Q: What is the target, and where is its site?

A: It is an RNA polymerase sigma factor, possibly just one domain. The site spans several helices and a loop. Reported effects on binding come from calculation rather than experiment, and the structures are computed too.

Q: Here are the sequences.

Target: MTDDEFEEFYAHSVKDLVGQVYLMTGDLHEAQDVVQEAFVRAWGRRARLRREAGPEAWIRTVAWRLAVSRWRRGRRAGEAWRLHSGGHPGAAHGPDPSSVALVDALRLLSERQRRVAVLHYVCDLTVEQVAAETGLSTGTVKTHLSRARAALRPHLTSEEDQGV

Starting minibinder: VEEEFARIRARFARRLDALDRRVNRVLPLLLDDPGNEEIPKDFRDVARDQVRYAIDEAAFLQAEAAYLARRARQ

Backbone model:
Amino acid sequence: MTDDEFEEFYAHSVKDLVGQVYLMTGDLHEAQDVVQEAFVRAWGRRARLRREAGPEAWIRTVAWRLAVSRWRRGRRAGEAWRLHSGGHPGAAHGPDPSSVALVDALRLLSERQRRVAVLHYVCDLTVEQVAAETGLSTGTVKTHLSRARAALRPHLTSEEDQGV
Amino acid sequence: VEEEFARIRARFARRLDALDRRVNRVLPLLLDDPGNEEIPKDFRDVARDQVRYAIDEAAFLQAEAAYLARRARQ
Repeated sequence: MTDDEFEEFYAHSVKDLVGQVYLMTGDLHEAQDVVQEAFVRAWGRRARLRREAGPEAWIRTVAWRLAVSRWRRGRRAGEAWRLHSGGHPGAAHGPDPSSVALVDALRLLSERQRRVAVLHYVCDLTVEQVAAETGLSTGTVKTHLSRARAALRPHLTSEEDQGV
Repeated sequence: VEEEFARIRARFARRLDALDRRVNRVLPLLLDDPGNEEIPKDFRDVARDQVRYAIDEAAFLQAEAAYLARRARQ
């Protein structure tokens, strides 16, 4: 990509990519940070990137790897995740907002299940495309999607006034 | 200014409640009825609106914190 093509790619894609990574990680601040770092790395190699080759997948993959690396380095990153993605603690009125937010529903999934579910349902990727982006087999992707659906189903049928 | 912050918070609370109802309606349908092509589009729309809500709320909370920090220094 030329400098102008890269700047146009950034301007047209950064908001969507932050959102997609946010749904995968559940921490908006972290998603912004890892997506910006991924774009910085993509800038350094922009001559080898092609707009028609779907550079969004490369950005998501780099951002995801950065997020996973941060979680493995620090217990505080895991606690910050809960604080940021859990919303406002101690709400005394009405249903708990975290029990109804899409991000909180996705928190019931393992990190791999959540990545696969977001790629398939939010990014509208086929099983084959998810497999290509993640390096998983199509069979493994299908297993993750099946497990994601099973994990989400009890949450959706629970009585809210029953405490879950 | 504090009154305006309270009004903005009330608006965010109503917006979150509306998003909550949409998620609770659409997500079970997505999991149970993959053959309806309108449900996947509706789910992507809800996901986009949830993300927009989070971005807008974070920007508001940051602005509120900056204001309160300036007040505390005076």

How are mutations compared?

A: Each trial alters the binder and is judged against the reference, the best design so far.

Q: What do D20→E and L31→R do in the first helix?

A: They are expected to hurt. Binder position 20 still only grazes target V100. Arginine 31 keeps a backbone hydrogen bond to target R153 but loses leucine's contacts with R149 and L152, perhaps through charge repulsion. The binder shifts, and its I55 leaves target L28.

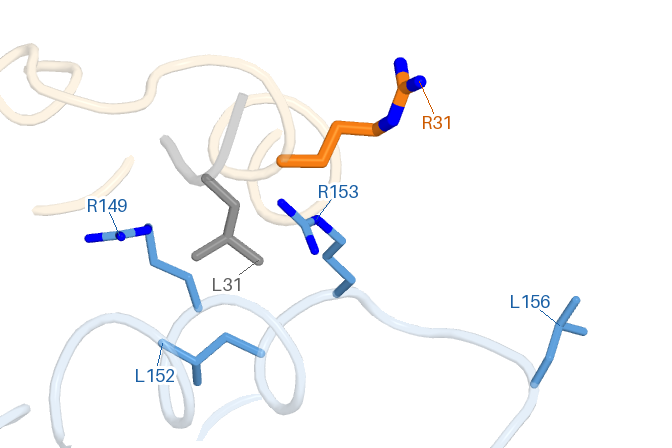
L31→R near target R149, L152 and R153, with the old side chain gray, the new orange and the target blue. Only one of the repeated predictions is pictured each time, with dashes for its possible hydrogen bonds; the text goes by what most predictions agree on, which may be fewer bonds.

Q: And F43→W, in the second helix?

A: It scores far below the reference. Phenylalanine rests against target L102 and Y121; with tryptophan, the model finds no reliable placement for the binder. The larger ring may not fit.

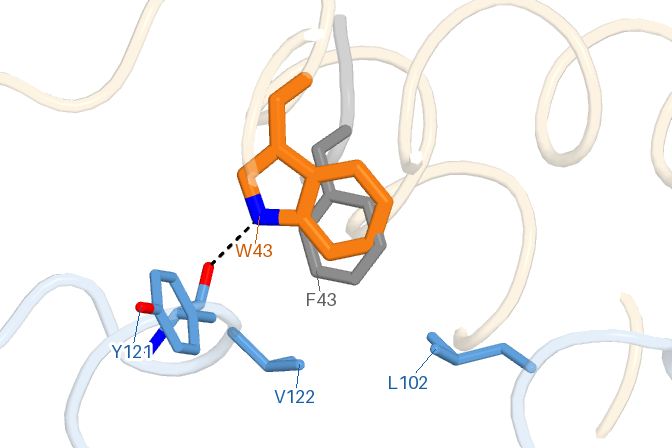
F43→W beside target L102, Y121 and V122.

Q: What about L31→V with L61→V?

A: They score about level with the reference, which stays. Valine 31 keeps leucine's contacts and adds packing against target R153 and L156, suggesting a smaller hydrophobic residue is tolerated. Neither residue at binder position 61 steadily meets the target.

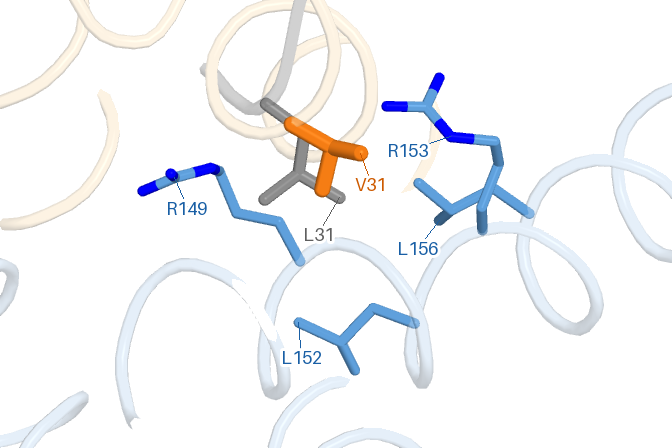
L31→V among target R149, L152, R153 and L156.

Q: How do D20→W and I55→F fare?

A: The binder is less likely to bind, by the model. Tryptophan lies against target A101, where aspartate only brushed V100. Phenylalanine keeps isoleucine's contact with target L28 and adds K15 and V18. These gains leave the decline unexplained.

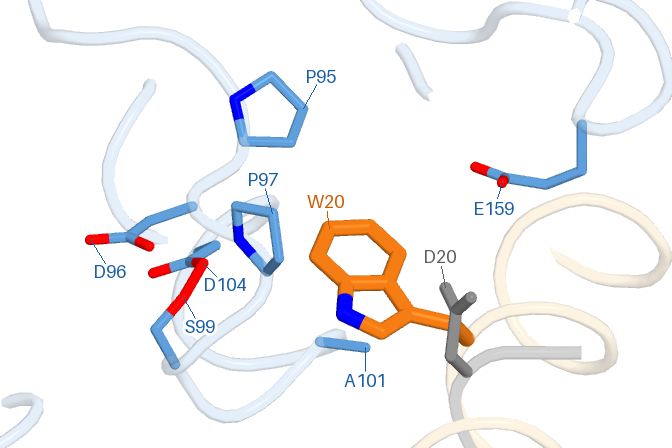
D20→W near target P97, S99 and A101.

Q: What does A47→M do?

A: It is expected to hurt badly. Alanine sits against target V122, and methionine leaves the binder's placement uncertain, probably for lack of room.

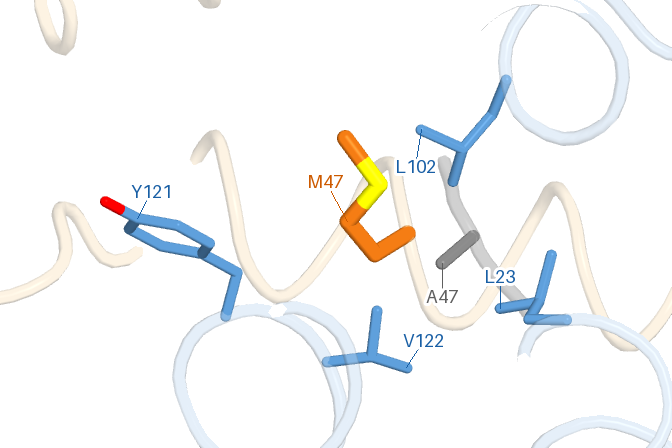
A47→M near target L23, L102 and V122.

Q: And N24→Y with Q50→M?

A: These are expected to help, and both enter the reference. Asparagine scarcely reached target E160, whereas tyrosine's broad ring meets A101, L156 and E159. Methionine adds target V100 and A101 to glutamine's L102 contact, and binder L61 now meets target P95. Either mutation could be responsible.

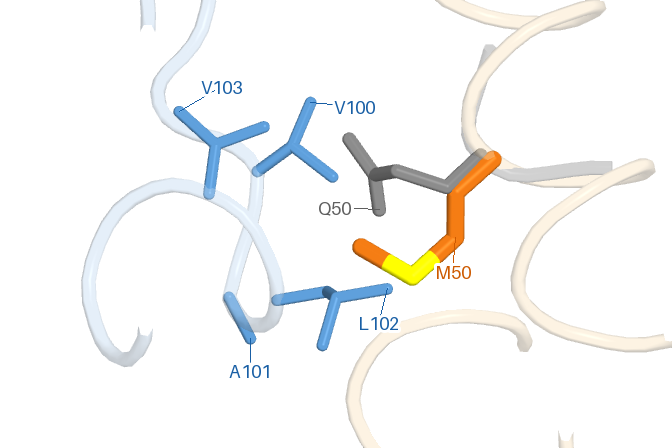
Q50→M beside target V100, A101 and L102.

Q: What happens with A47→W and A54→M?

A: The pair scores far below the reference. The alanines lay against target V122 and Y22 respectively, and now no dependable complex emerges. Crowding is plausible, though only position 47 has been enlarged alone.

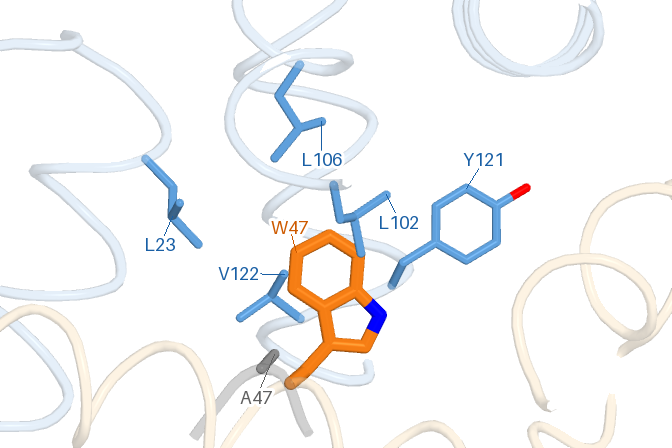
A47→W near target L102, Y121 and V122.

Q: What about M50→Q with R52→F?

A: This scores above the reference and replaces it. Glutamine gives up methionine's packing on target A101 and L102, but keeps V100 and hydrogen-bonds to L102's backbone. Arginine 52 had no steady partner; phenylalanine lies against target K15 and D16. Binder I55 gains target K15 and V18, and binder D56 forms a salt bridge with K15. Removing a positive charge near that lysine may contribute.

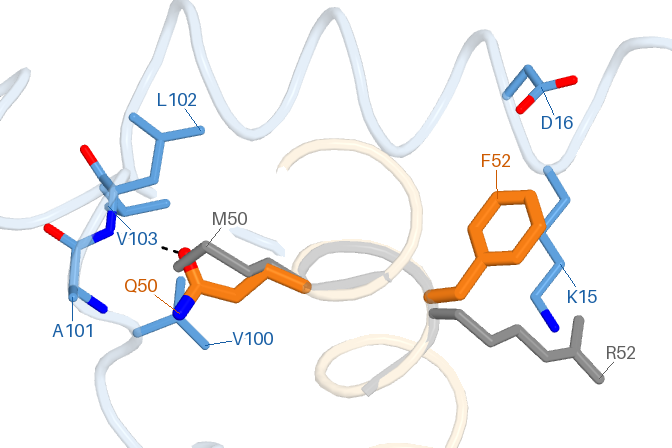
M50→Q and R52→F with target K15, D16, V100 and L102.

Q: And F52→Q with A54→Y?

A: Binding is far less likely, by the model, which cannot settle on an arrangement. Losing the ring against target K15 and D16 could matter, as could forcing tyrosine into alanine's place against target Y22.

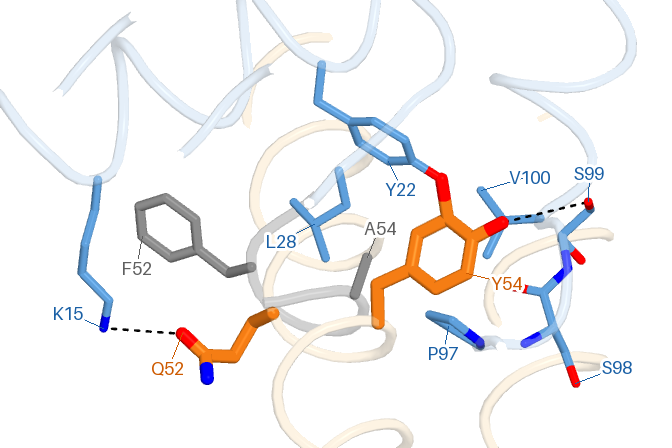
F52→Q and A54→Y near target K15, Y22 and L28.

Q: How do F43→Y and R48→K fare?

A: Though conservative, they are expected to hurt greatly, and the binder's position becomes uncertain. Phenylalanine touched target L102, Y121 and V122, where an added hydroxyl may be unwelcome. Arginine formed a salt bridge with target D16, which the shorter lysine might miss.

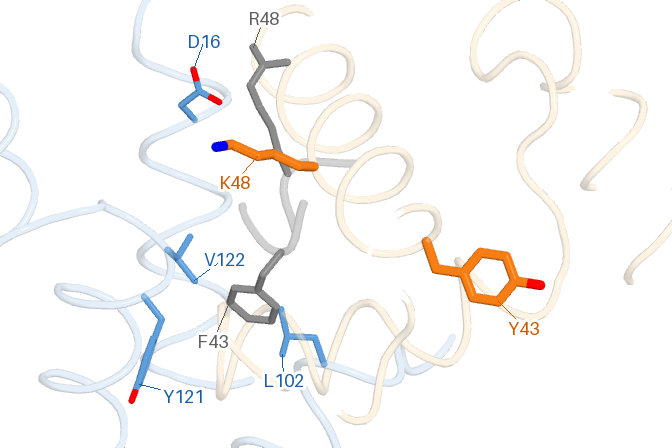
F43→Y and R48→K overlaid on the earlier design's pose, with target D16, L102, Y121 and V122.

Q: What about Y24→F with L31→M?

A: They score far below the reference. Phenylalanine keeps target A101 and E159 but loses L156, which methionine adds to leucine's contacts. Binder E57 also leaves target P97. These modest changes do not readily explain the drop.

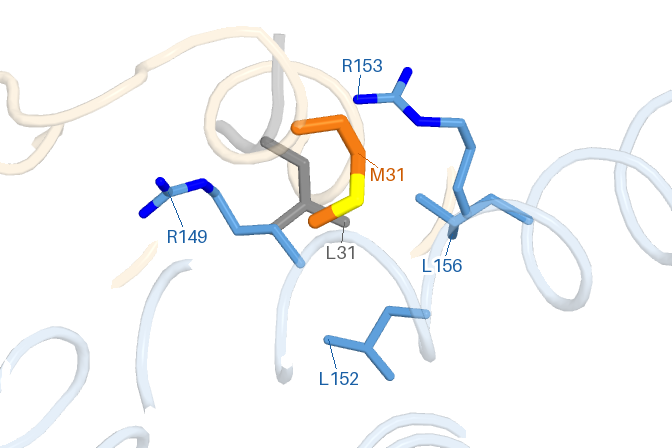
L31→M among target R149, L152, R153 and L156.

Q: And L31→W with E57→R?

A: The pair is expected to hurt considerably. Tryptophan keeps leucine's neighbors, but its hydrogen bond moves from target R153 to R149's backbone. Glutamate touched target P97 and hydrogen-bonded to S98's side chain and backbone; arginine merely leans on S98. Binder Y24 loses target A101, despite gains elsewhere. The lost serine bonds may be costly.

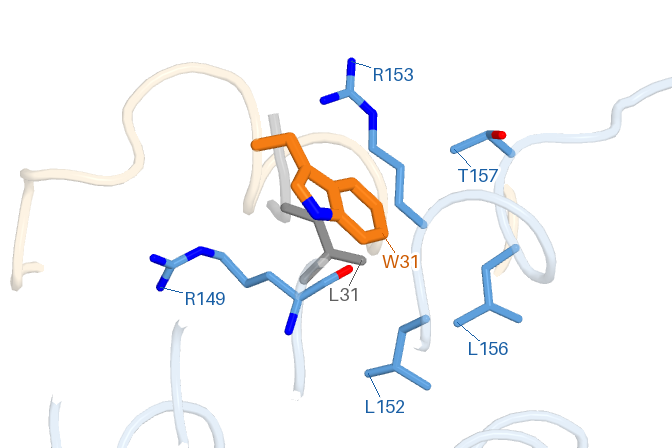
L31→W near target R149, L152 and R153.

Q: What do D20→V and Q50→M do?

A: They make the design much less likely to bind, by the model, with no trustworthy placement. Aspartate and glutamine hydrogen-bonded to the backbone of target A101 and L102 respectively, which neither new side chain can do. Methionine 50 appeared in an earlier reference, so valine or the combination may be at fault.

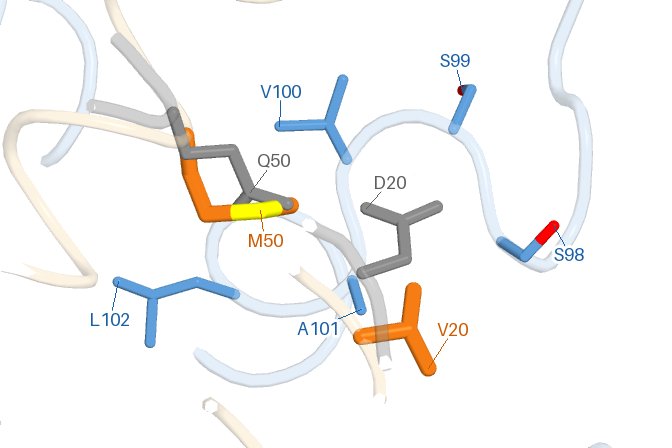
D20→V and Q50→M beside target V100, A101 and L102.

Q: What about V51→A with Q62→R?

A: They score above the reference and carry forward. Valine touched target G19, Y22 and L23; alanine keeps only G19. Arginine just brushes target Q32, where glutamine had no steady partner. A smaller residue may let the helix sit more comfortably, but the contacts do not settle the cause.

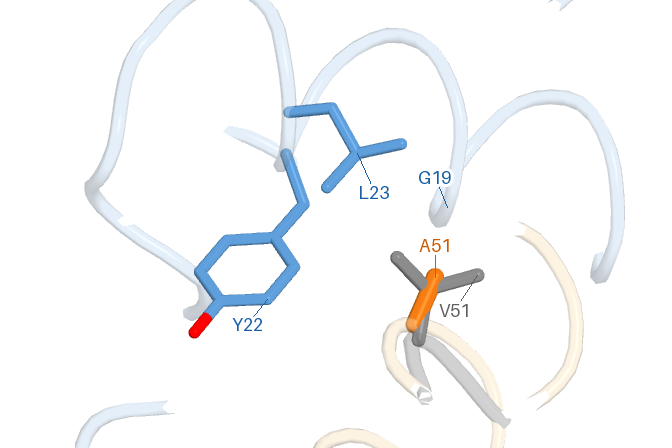
V51→A facing target G19, Y22 and L23.

Q: And L30→A with R44→Q?

A: These fall far below the reference in score. Alanine hardly reaches target Y121, against which leucine rested. Glutamine loses arginine's contact with target V122 and trades its D124 salt bridge for a hydrogen bond. Either loss could matter.

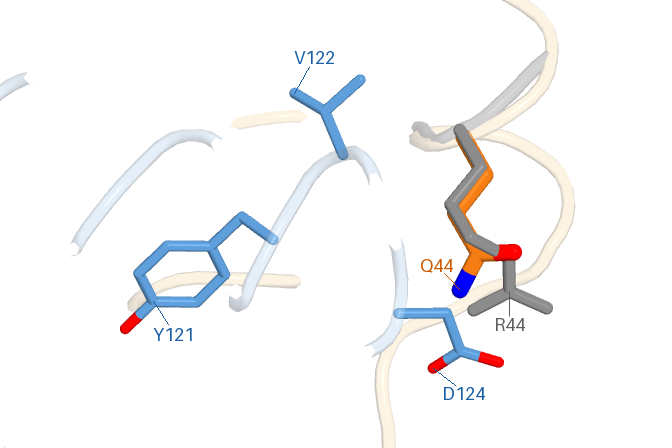
R44→Q near target Y121, V122 and D124.

Q: What does P40→R do, early in the second helix?

A: It is expected to help, and joins the reference. Proline made no steady contact. Arginine lies along target H120 and Y121, hydrogen-bonds to H120's side chain and backbone, and forms a salt bridge with D124. Its length and charge appear to suit this patch. Binder P34 also gains target Y121 and R149.

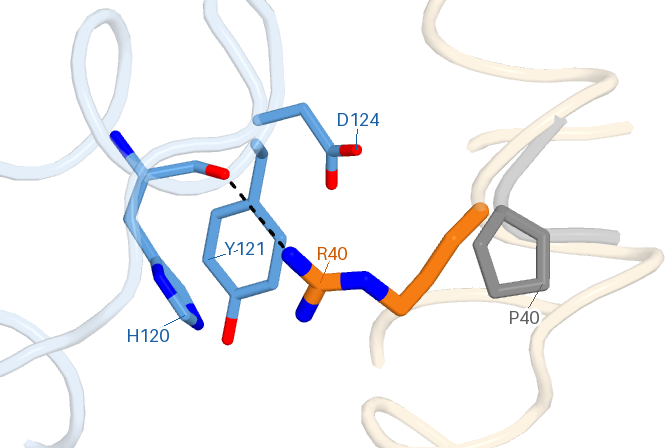
P40→R with target H120, Y121 and D124.

Q: Which design is best overall?

A: This last reference, carrying N24→Y, P40→R, V51→A, R52→F and Q62→R. It scores far above the start, with a confidently predicted interface.

Final design: VEEEFARIRARFARRLDALDRRVYRVLPLLLDDPGNEEIRKDFRDVARDQAFYAIDEAAFLRAEAAYLARRARQ

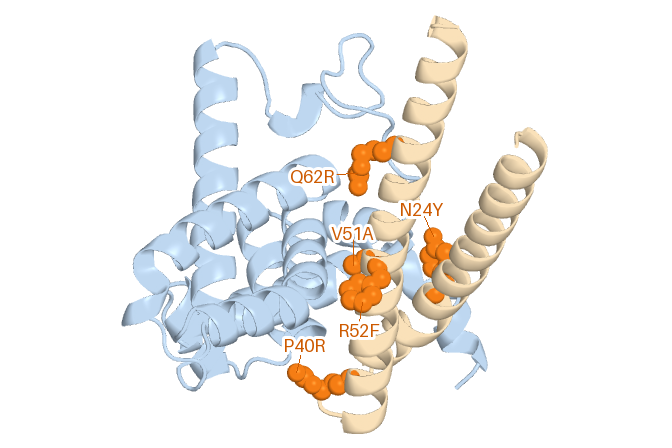
The final complex, with the target pale blue, the binder pale orange and side chains differing from the start as orange spheres.

Q: What does this target want from a binder?

A: The predictions favor a hydrophobic center: binder F43 against target L102 and Y121, L30 against Y121, and leucine or valine at 31 by target L152. Aromatic binder residues Y24 and F52 cover target L156 and K15 respectively, while alanines at 47, 51 and 54 face target V122, G19 and Y22.

They also favor matched polar partners: binder R40 and R44 for target D124, R48 for D16, and D56 for K15. Binder D20, Q50 and E57 hydrogen-bond to target A101, L102 and S98 respectively.

They disfavor tryptophan at binder position 43 and bulk at 47. More tentatively, since these mutations came in pairs, they argue against bulk at 54, arginine at 31, and removing those salt bridges and hydrogen bonds.